Biochemist: The target is the KOW domain-containing protein from Mixia osmundae: MGRVAASSSRTQRAAHFGAPSSERRERMAATLSKELRGQHSARSIPIRKDDEVLIVRGKNAGKEGKVIACYRKKYVIHIERIVREKVNGASVPIGIHPSNVVITKLKLDKDRTAILARKAAGKRAKAETMKVD

The starting binder is this nanobody: EVQLVESGGGLVQPGGSLRLSCAASGSISSDGFLAWYRQAPGKGRELVAGILFEDNPNYADSVKGRFTISRDNAKNTLYLQMNSLRPEDTAVYYCAFKDLRRFGGRDYAYWGQGTLVTVSS

Here is the predicted structure of the unmutated complex.
């Protein structure tokens, strides 16, 4: 059973390295508040530890807090003080899907600023392409 | 500063309807979360319905299909239409505004005084 050509090699490399990090990052995106959207000209960004969020959907909607962990494999985040008590009294973090939150404060660093700048540039280029002369 | 005043609570029989109103004084930012919460005796305060920005409303599972949240921007008022009321809907209902520009600050969340809804035969 022989190997398939170059296209098969590209597919094998993707499978070999697991799911693309860009796909997992995109699935972990959360919506920005309107103020943040205006400041950064971006609608969303992959959520990160130390971002501050408001939960807007699900059983925990209406609660807010700081992101304390992101689990990209499970596509959930843990938020400070958002816990459930087990029968034995122990507190366990509740997994919240990023689509159910809005980011109200961003943890900024050089990498995130670059991501936001790229999103802003792409949005402006798309808007200018749609204009009719 | 924002002040919120609820009205429309009262006593109603099971299966009945009530409409709650929440009049806001002051500026309500579009970058906010407007919501109705309720607190039953001996229980914590829970979200009933909310509007993030001016997006489609979100509802607690327990009230979905029975309650409708809406807002009138001209009157600066938030409403909760409650239909097919059940005894477990008995609670003090609170209107809330959370200003996302001020998250974590002293002026982040504003609450009304609450209006009592009692569902009993």
């Amino acid at each position: 059973m022989g190997r398939v050509a170059a296209s098969s090699s590209r597919t094998q490399r993707a499978a070999h390295f697991g799911a693309p990090s860009s796909e997992r990052r995109e699935r972990m995106a959360a919506t920005l508040s309107k103020e943040l959207r205006g400041q950064h000209s971006a609608r969303s960004i992959p959520i990160r530890k130390d971002d501050e969020v408001l939960i807007v959907r699900g059983k925990n909607a209406g609660k807010e807090g700081k992101v304390i962990a992101c689990y990209r494999k499970k596509y959930v985040i843990h938020i400070e003080r958002i816990v459930r008590e087990k029968v034995n009294g122990a507190s366990v973090p509740i997994g919240i899907h990023p689509s159910n939150v809005v980011i109200t404060k961003l943890k900024l660093d050089k990498d995130r600023t670059a991501i936001l700048a790229r999103k802003a540039a792409g949005k402006r280029a798309k808007a200018e392409t749609m204009k009719v002369d | 500063e924002v002040q919120l005043v609820e009205s429309g609570g009262g006593l109603v029989q099971p299966g009945g309807s009530l409409r709650l109103s929440c009049a806001a004084s002051g500026s309500i930012s579009s970058d906010g979360f407007l919501a109705w919460y309720r607190q039953a005796p001996g229980k914590g305060r829970e979200l009933v319905a909310g509007i993030l920005f001016e997006d489609n409303p979100n509802y607690a599972d327990s009230v979905k299909g029975r309650f409708t949240i809406s807002r009138d921007n001209a009157k600066n008022t938030l409403y909760l239409q409650m239909n097919s009321l059940r005894p477990e809907d008995t609670a003090v209902y609170y209107c809330a505004f959370k200003d996302l520009r001020r998250f974590g600050g002293r002026d982040y969340a504003y609450w009304g005084q609450g209006t009592l809804v009692t569902v009993s035969s």

Structural biologist: All the structures and effects we discuss are a model's predictions, plausible but untested by experiment.

Biochemist: What do L100S and F103W do in the binder's CDR3?

Structural biologist: They are predicted to diminish binding sharply. L100 originally rests against target S33 and T104, while F103 lies against target E52, V53, E64 and T104. The variant has no reliable pose. Serine may leave a gap, or tryptophan may be too bulky.

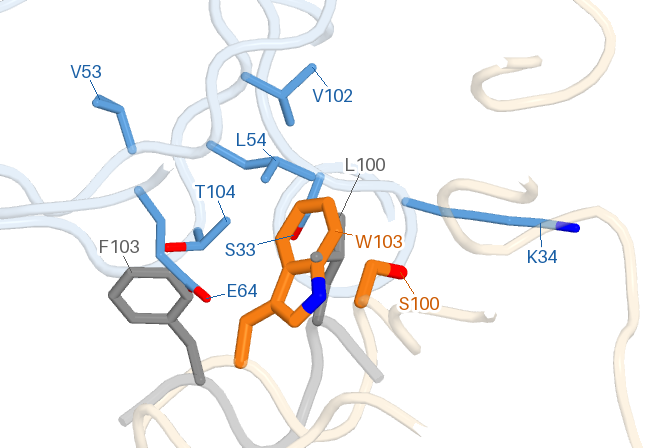
L100S and F103W are shown near target S33, V53 and T104, with old side chains gray, new ones orange and target residues blue. Only one of the repeated predictions is pictured each time, with dashes for its possible hydrogen bonds; only those that persist from model to model count as bonds in the text.

Biochemist: How about K98V with F103V?

Structural biologist: The modelled interface deteriorates badly, leaving the binder's placement uncertain. K98, also in CDR3, normally forms a salt bridge with target E64 and a hydrogen bond to the target backbone at G62. Short, neutral valine offers neither lysine's charge nor phenylalanine's broad face, so either loss could matter.

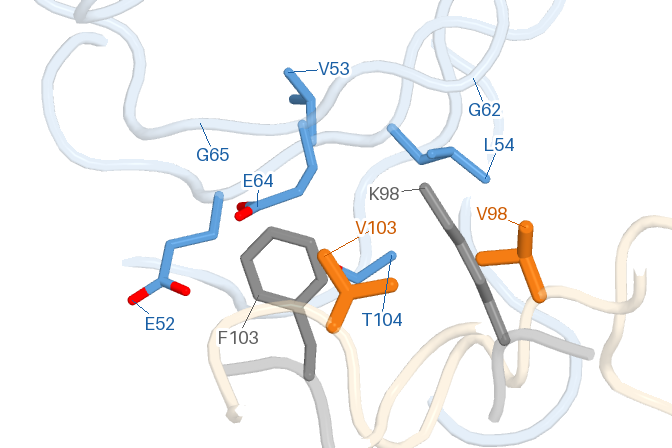
K98V and F103V appear beside target E52, G62, E64 and T104.

Biochemist: And D31Y with F33W, in CDR1?

Structural biologist: Predicted binding is greatly diminished. Binder D31 hydrogen-bonds to the target backbone at K34 and E35, and F33 covers the target's hydrophobic L54 and V56. No trustworthy arrangement emerges for the variant, perhaps because the larger rings crowd these sites or disrupt those bonds.

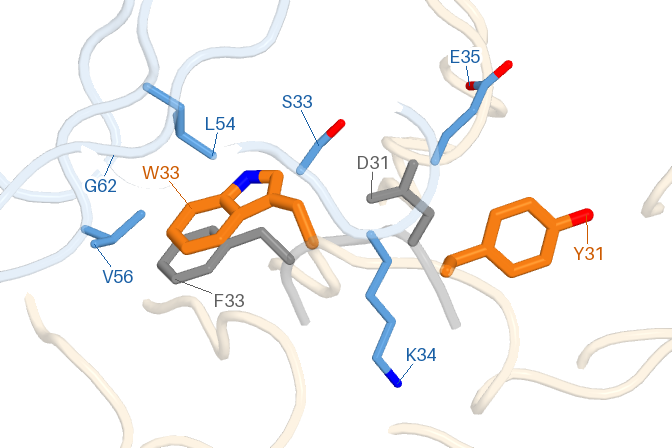
D31Y and F33W are drawn with target K34, E35, L54 and V56.

Biochemist: What comes of N58D and R102L?

Structural biologist: The modelled interface deteriorates severely, with no dependable pose. N58 in CDR2 sits against target R57, which ought to suit aspartate, and R102 in CDR3 has no lasting contact with the target. The contacts do not explain this result.

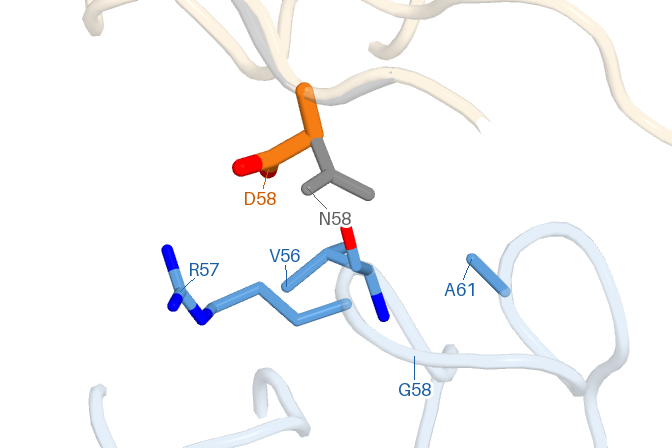
N58D is overlaid on the earlier design's pose, near target R57 and G58.

Biochemist: What if N58F is paired with F33M?

Structural biologist: That is predicted to diminish binding steeply, and the new contacts cannot be assigned. Flexible methionine may cover target L54 and V56 less well than a ring does, while phenylalanine puts nonpolar bulk beside target R57.

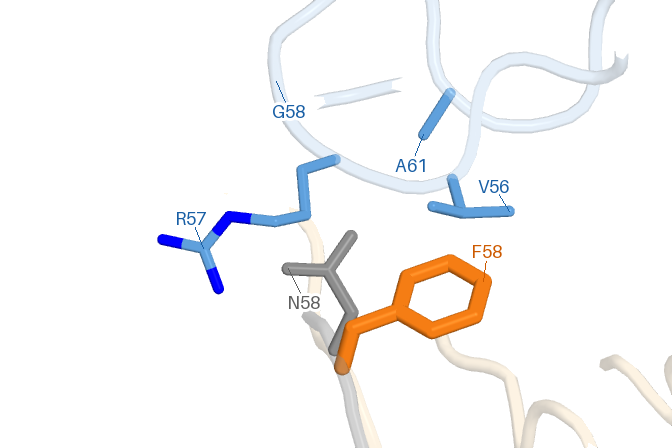
N58F is superimposed on the earlier design's pose, beside target V56, R57 and A61.

Biochemist: How does N56S with N58D fare?

Structural biologist: The modelled interface improves greatly, and this becomes the current lead. Binder position 56 makes no steady contact before or after. D58 stays against target R57 and adds a salt bridge to it, a plausible source of the gain, although the mutations are not separated. Since N58D is tolerated here, R102L may be the trouble in the earlier pairing.

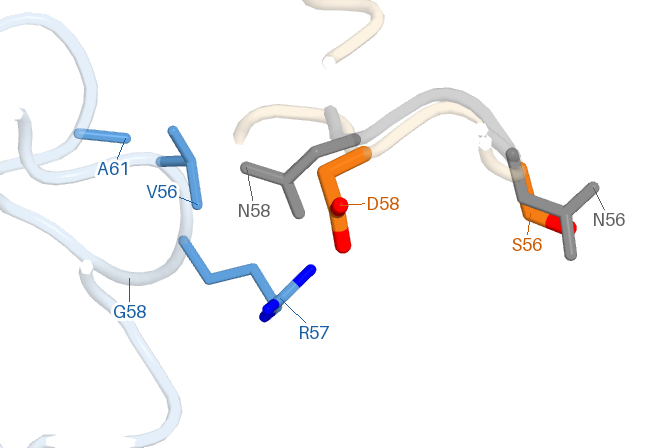
N56S and N58D are shown with target V56, R57, G58 and A61.

Biochemist: Building on that lead, what do F33L and Y108D do?

Structural biologist: They strongly diminish predicted binding, and the binder finds no convincing position. Leucine offers target L54 and V56 less surface. In the current lead, Y108 of CDR3 touches and hydrogen-bonds to target E64, which an aspartate might instead repel.

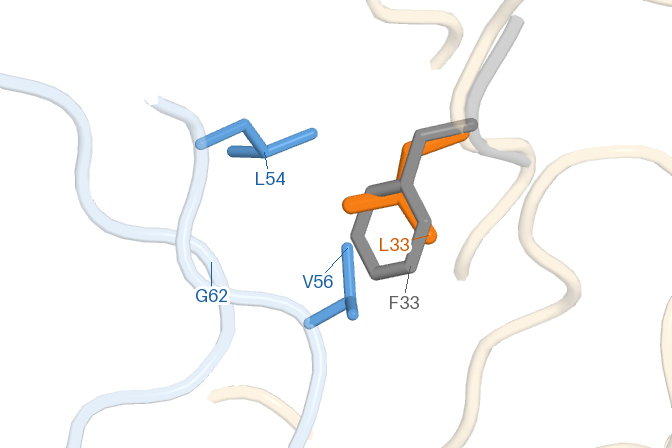
F33L is laid onto the earlier design's pose, with target L54, V56 and G62.

Biochemist: And the trial with D31K and F33Y?

Structural biologist: The modelled interface deteriorates drastically. Binder D31 lies near the like-charged target E35, so lysine might seem attractive, but it cannot accept backbone hydrogen bonds as aspartate can. Tyrosine also brings a hydroxyl toward hydrophobic target L54 and V56. Without a reliable pose, both explanations remain guesses.

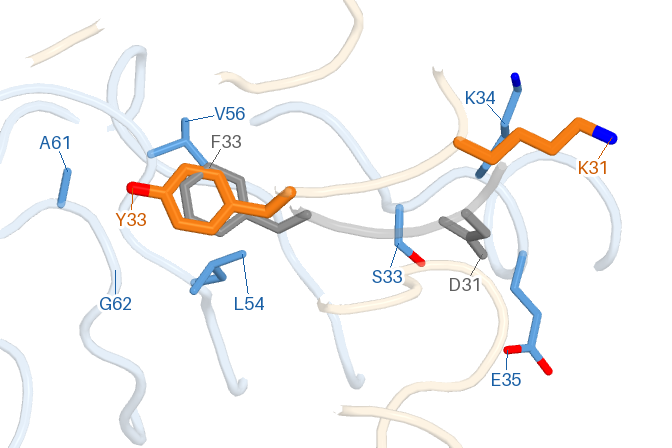
D31K and F33Y appear with target K34, E35, L54 and V56.

Biochemist: What happens with L100I and F103Y?

Structural biologist: Expected binding diminishes sharply, and the geometry becomes uncertain. In the current lead, L100 fits against target S33, V102 and T104, and isoleucine's earlier branching may spoil that fit. The added hydroxyl at binder position 103 may also lack room among target E52, V53 and E64.

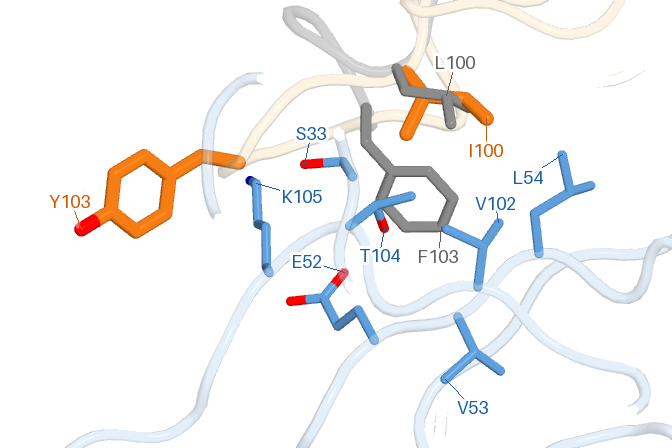
L100I and F103Y are overlaid on the earlier design's pose, near target S33, E52, V53 and T104.

Biochemist: And L100F with F103N at those same positions?

Structural biologist: The modelled interface deteriorates, though less drastically. F100 keeps leucine's partners and adds target L54. N103 leaves the phenylalanine's site for target K105 and L106, hydrogen-bonding to the L106 backbone. Elsewhere, binder D58 stops packing against target R57, and binder K98 loses its bond to target G62. The new contacts apparently fail to repay those losses.

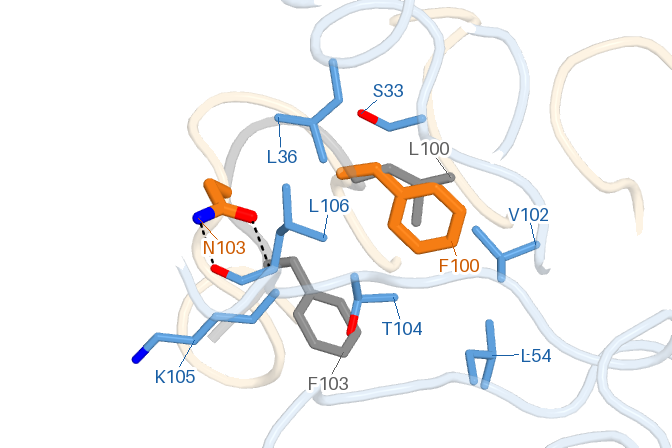
L100F and F103N are shown near target L54, K105 and L106, with the old binder laid onto the new pose.

Biochemist: What about S30L with L100K?

Structural biologist: This pair is predicted to diminish binding heavily, with no clear placement for the binder. S30 in CDR1 only grazes target K34. I suspect the lysine more, since it puts a charge where leucine nestles against target V102 and T104.

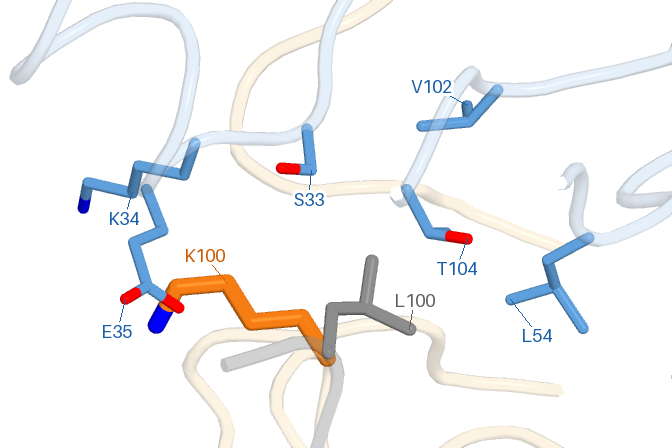
L100K is drawn among target S33, V102 and T104.

Biochemist: How do E54D and P57T in CDR2 turn out?

Structural biologist: They are predicted to boost binding, and join N56S and N58D in the current lead. Binder E54 forms a salt bridge with target K34, whereas the shorter D54 pairs with target R37. Neither proline nor threonine at binder position 57 holds a steady contact. Binder F53 also gains contact with target R37, and D58 bonds to the target's G58 backbone. These gains may outweigh L100 losing target V102 and F103 losing its backbone hydrogen bond to target K105, though either mutation could drive the shift.

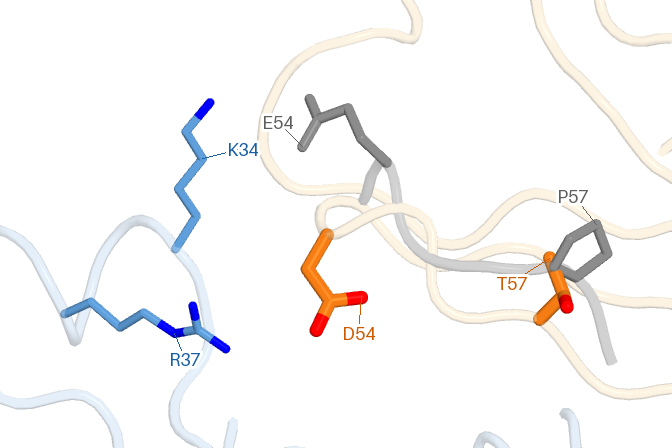
E54D and P57T are shown with target K34 and R37.

Biochemist: From there, what do D31E and D58Y give?

Structural biologist: A large deterioration of the modelled interface, with no credible pose. Glutamate keeps the charge, but may be too long to bond to the target backbone at K34 and E35. Tyrosine removes the negative charge beside target R57 and may break the bond to target G58.

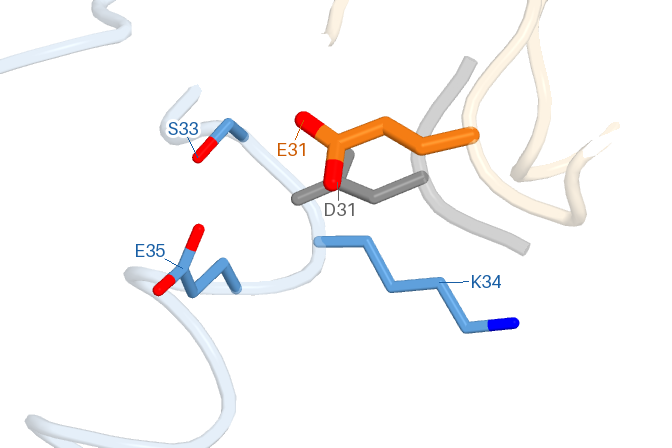
D31E appears beside target S33, K34 and E35.

Biochemist: What is the effect of K98Q with Y108K?

Structural biologist: Predicted binding diminishes. Q98 keeps the hydrogen bond to target G62 and, along with binder L100, picks up target L54. However, the salt bridge to target E64 disappears, and K108 makes no steady contact where tyrosine leans on that same glutamate. A positive charge at 108 seems no substitute for those interactions.

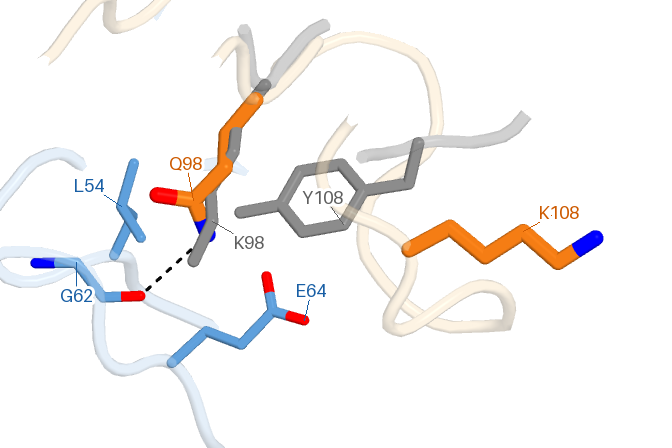
K98Q and Y108K are drawn with target L54, G62 and E64.

Biochemist: And K98T with L100I?

Structural biologist: The modelled interface deteriorates severely, and the pose is unresolved. Threonine cannot form lysine's salt bridge with target E64 and is probably too short to reach target G62. Isoleucine may again fit poorly against target S33 and T104.

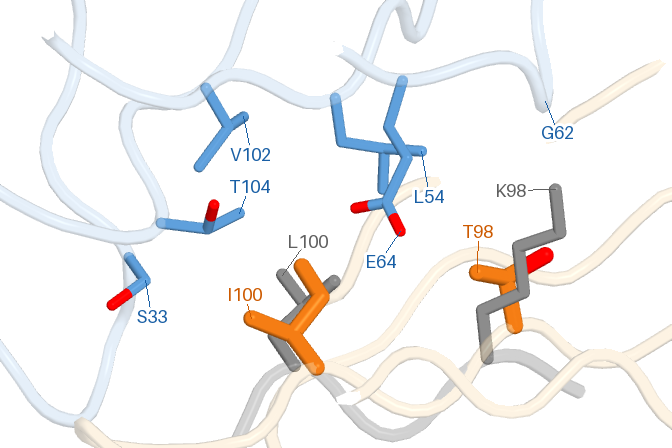
K98T and L100I are shown near target S33, G62, E64 and T104.

Biochemist: Which design comes out best overall?

Structural biologist: The one carrying E54D, N56S, P57T and N58D, whose modelled interface is greatly improved over the start: EVQLVESGGGLVQPGGSLRLSCAASGSISSDGFLAWYRQAPGKGRELVAGILFDDSTDYADSVKGRFTISRDNAKNTLYLQMNSLRPEDTAVYYCAFKDLRRFGGRDYAYWGQGTLVTVSS

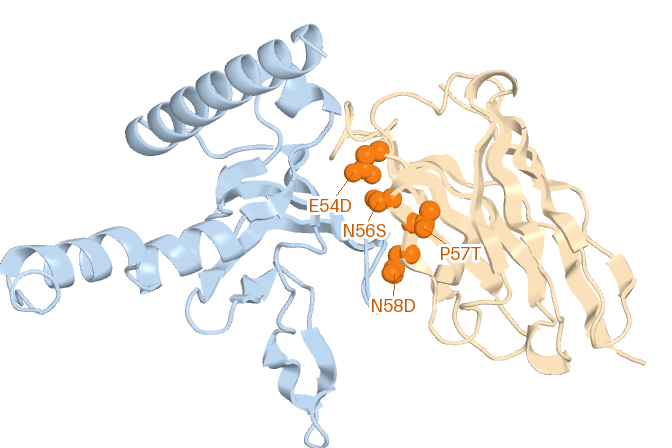
The whole final complex shows the target in pale blue and the binder in pale orange, with side chains that differ from the start as orange spheres.

Biochemist: So what does this target want from a binder?

Structural biologist: The predictions favor short acidic side chains in CDR2 facing the target's arginines: D54 by R37 and D58 by R57. In CDR1, they favor keeping D31 for the target backbone at K34 and E35, and F33 over target L54 and V56. In CDR3, they favor the long, positive K98 and aromatic Y108 at target E64, with leucine at 100 and phenylalanine at 103 around target T104.

They disfavor variants that resize or add polarity to those hydrophobic side chains, replace D31 or remove K98's charge, and binder R102 may be worth keeping despite its lack of steady contact. Because every trial pairs two mutations, these individual preferences remain inferences, but even conservative swaps in the CDR1 and CDR3 contacts look risky.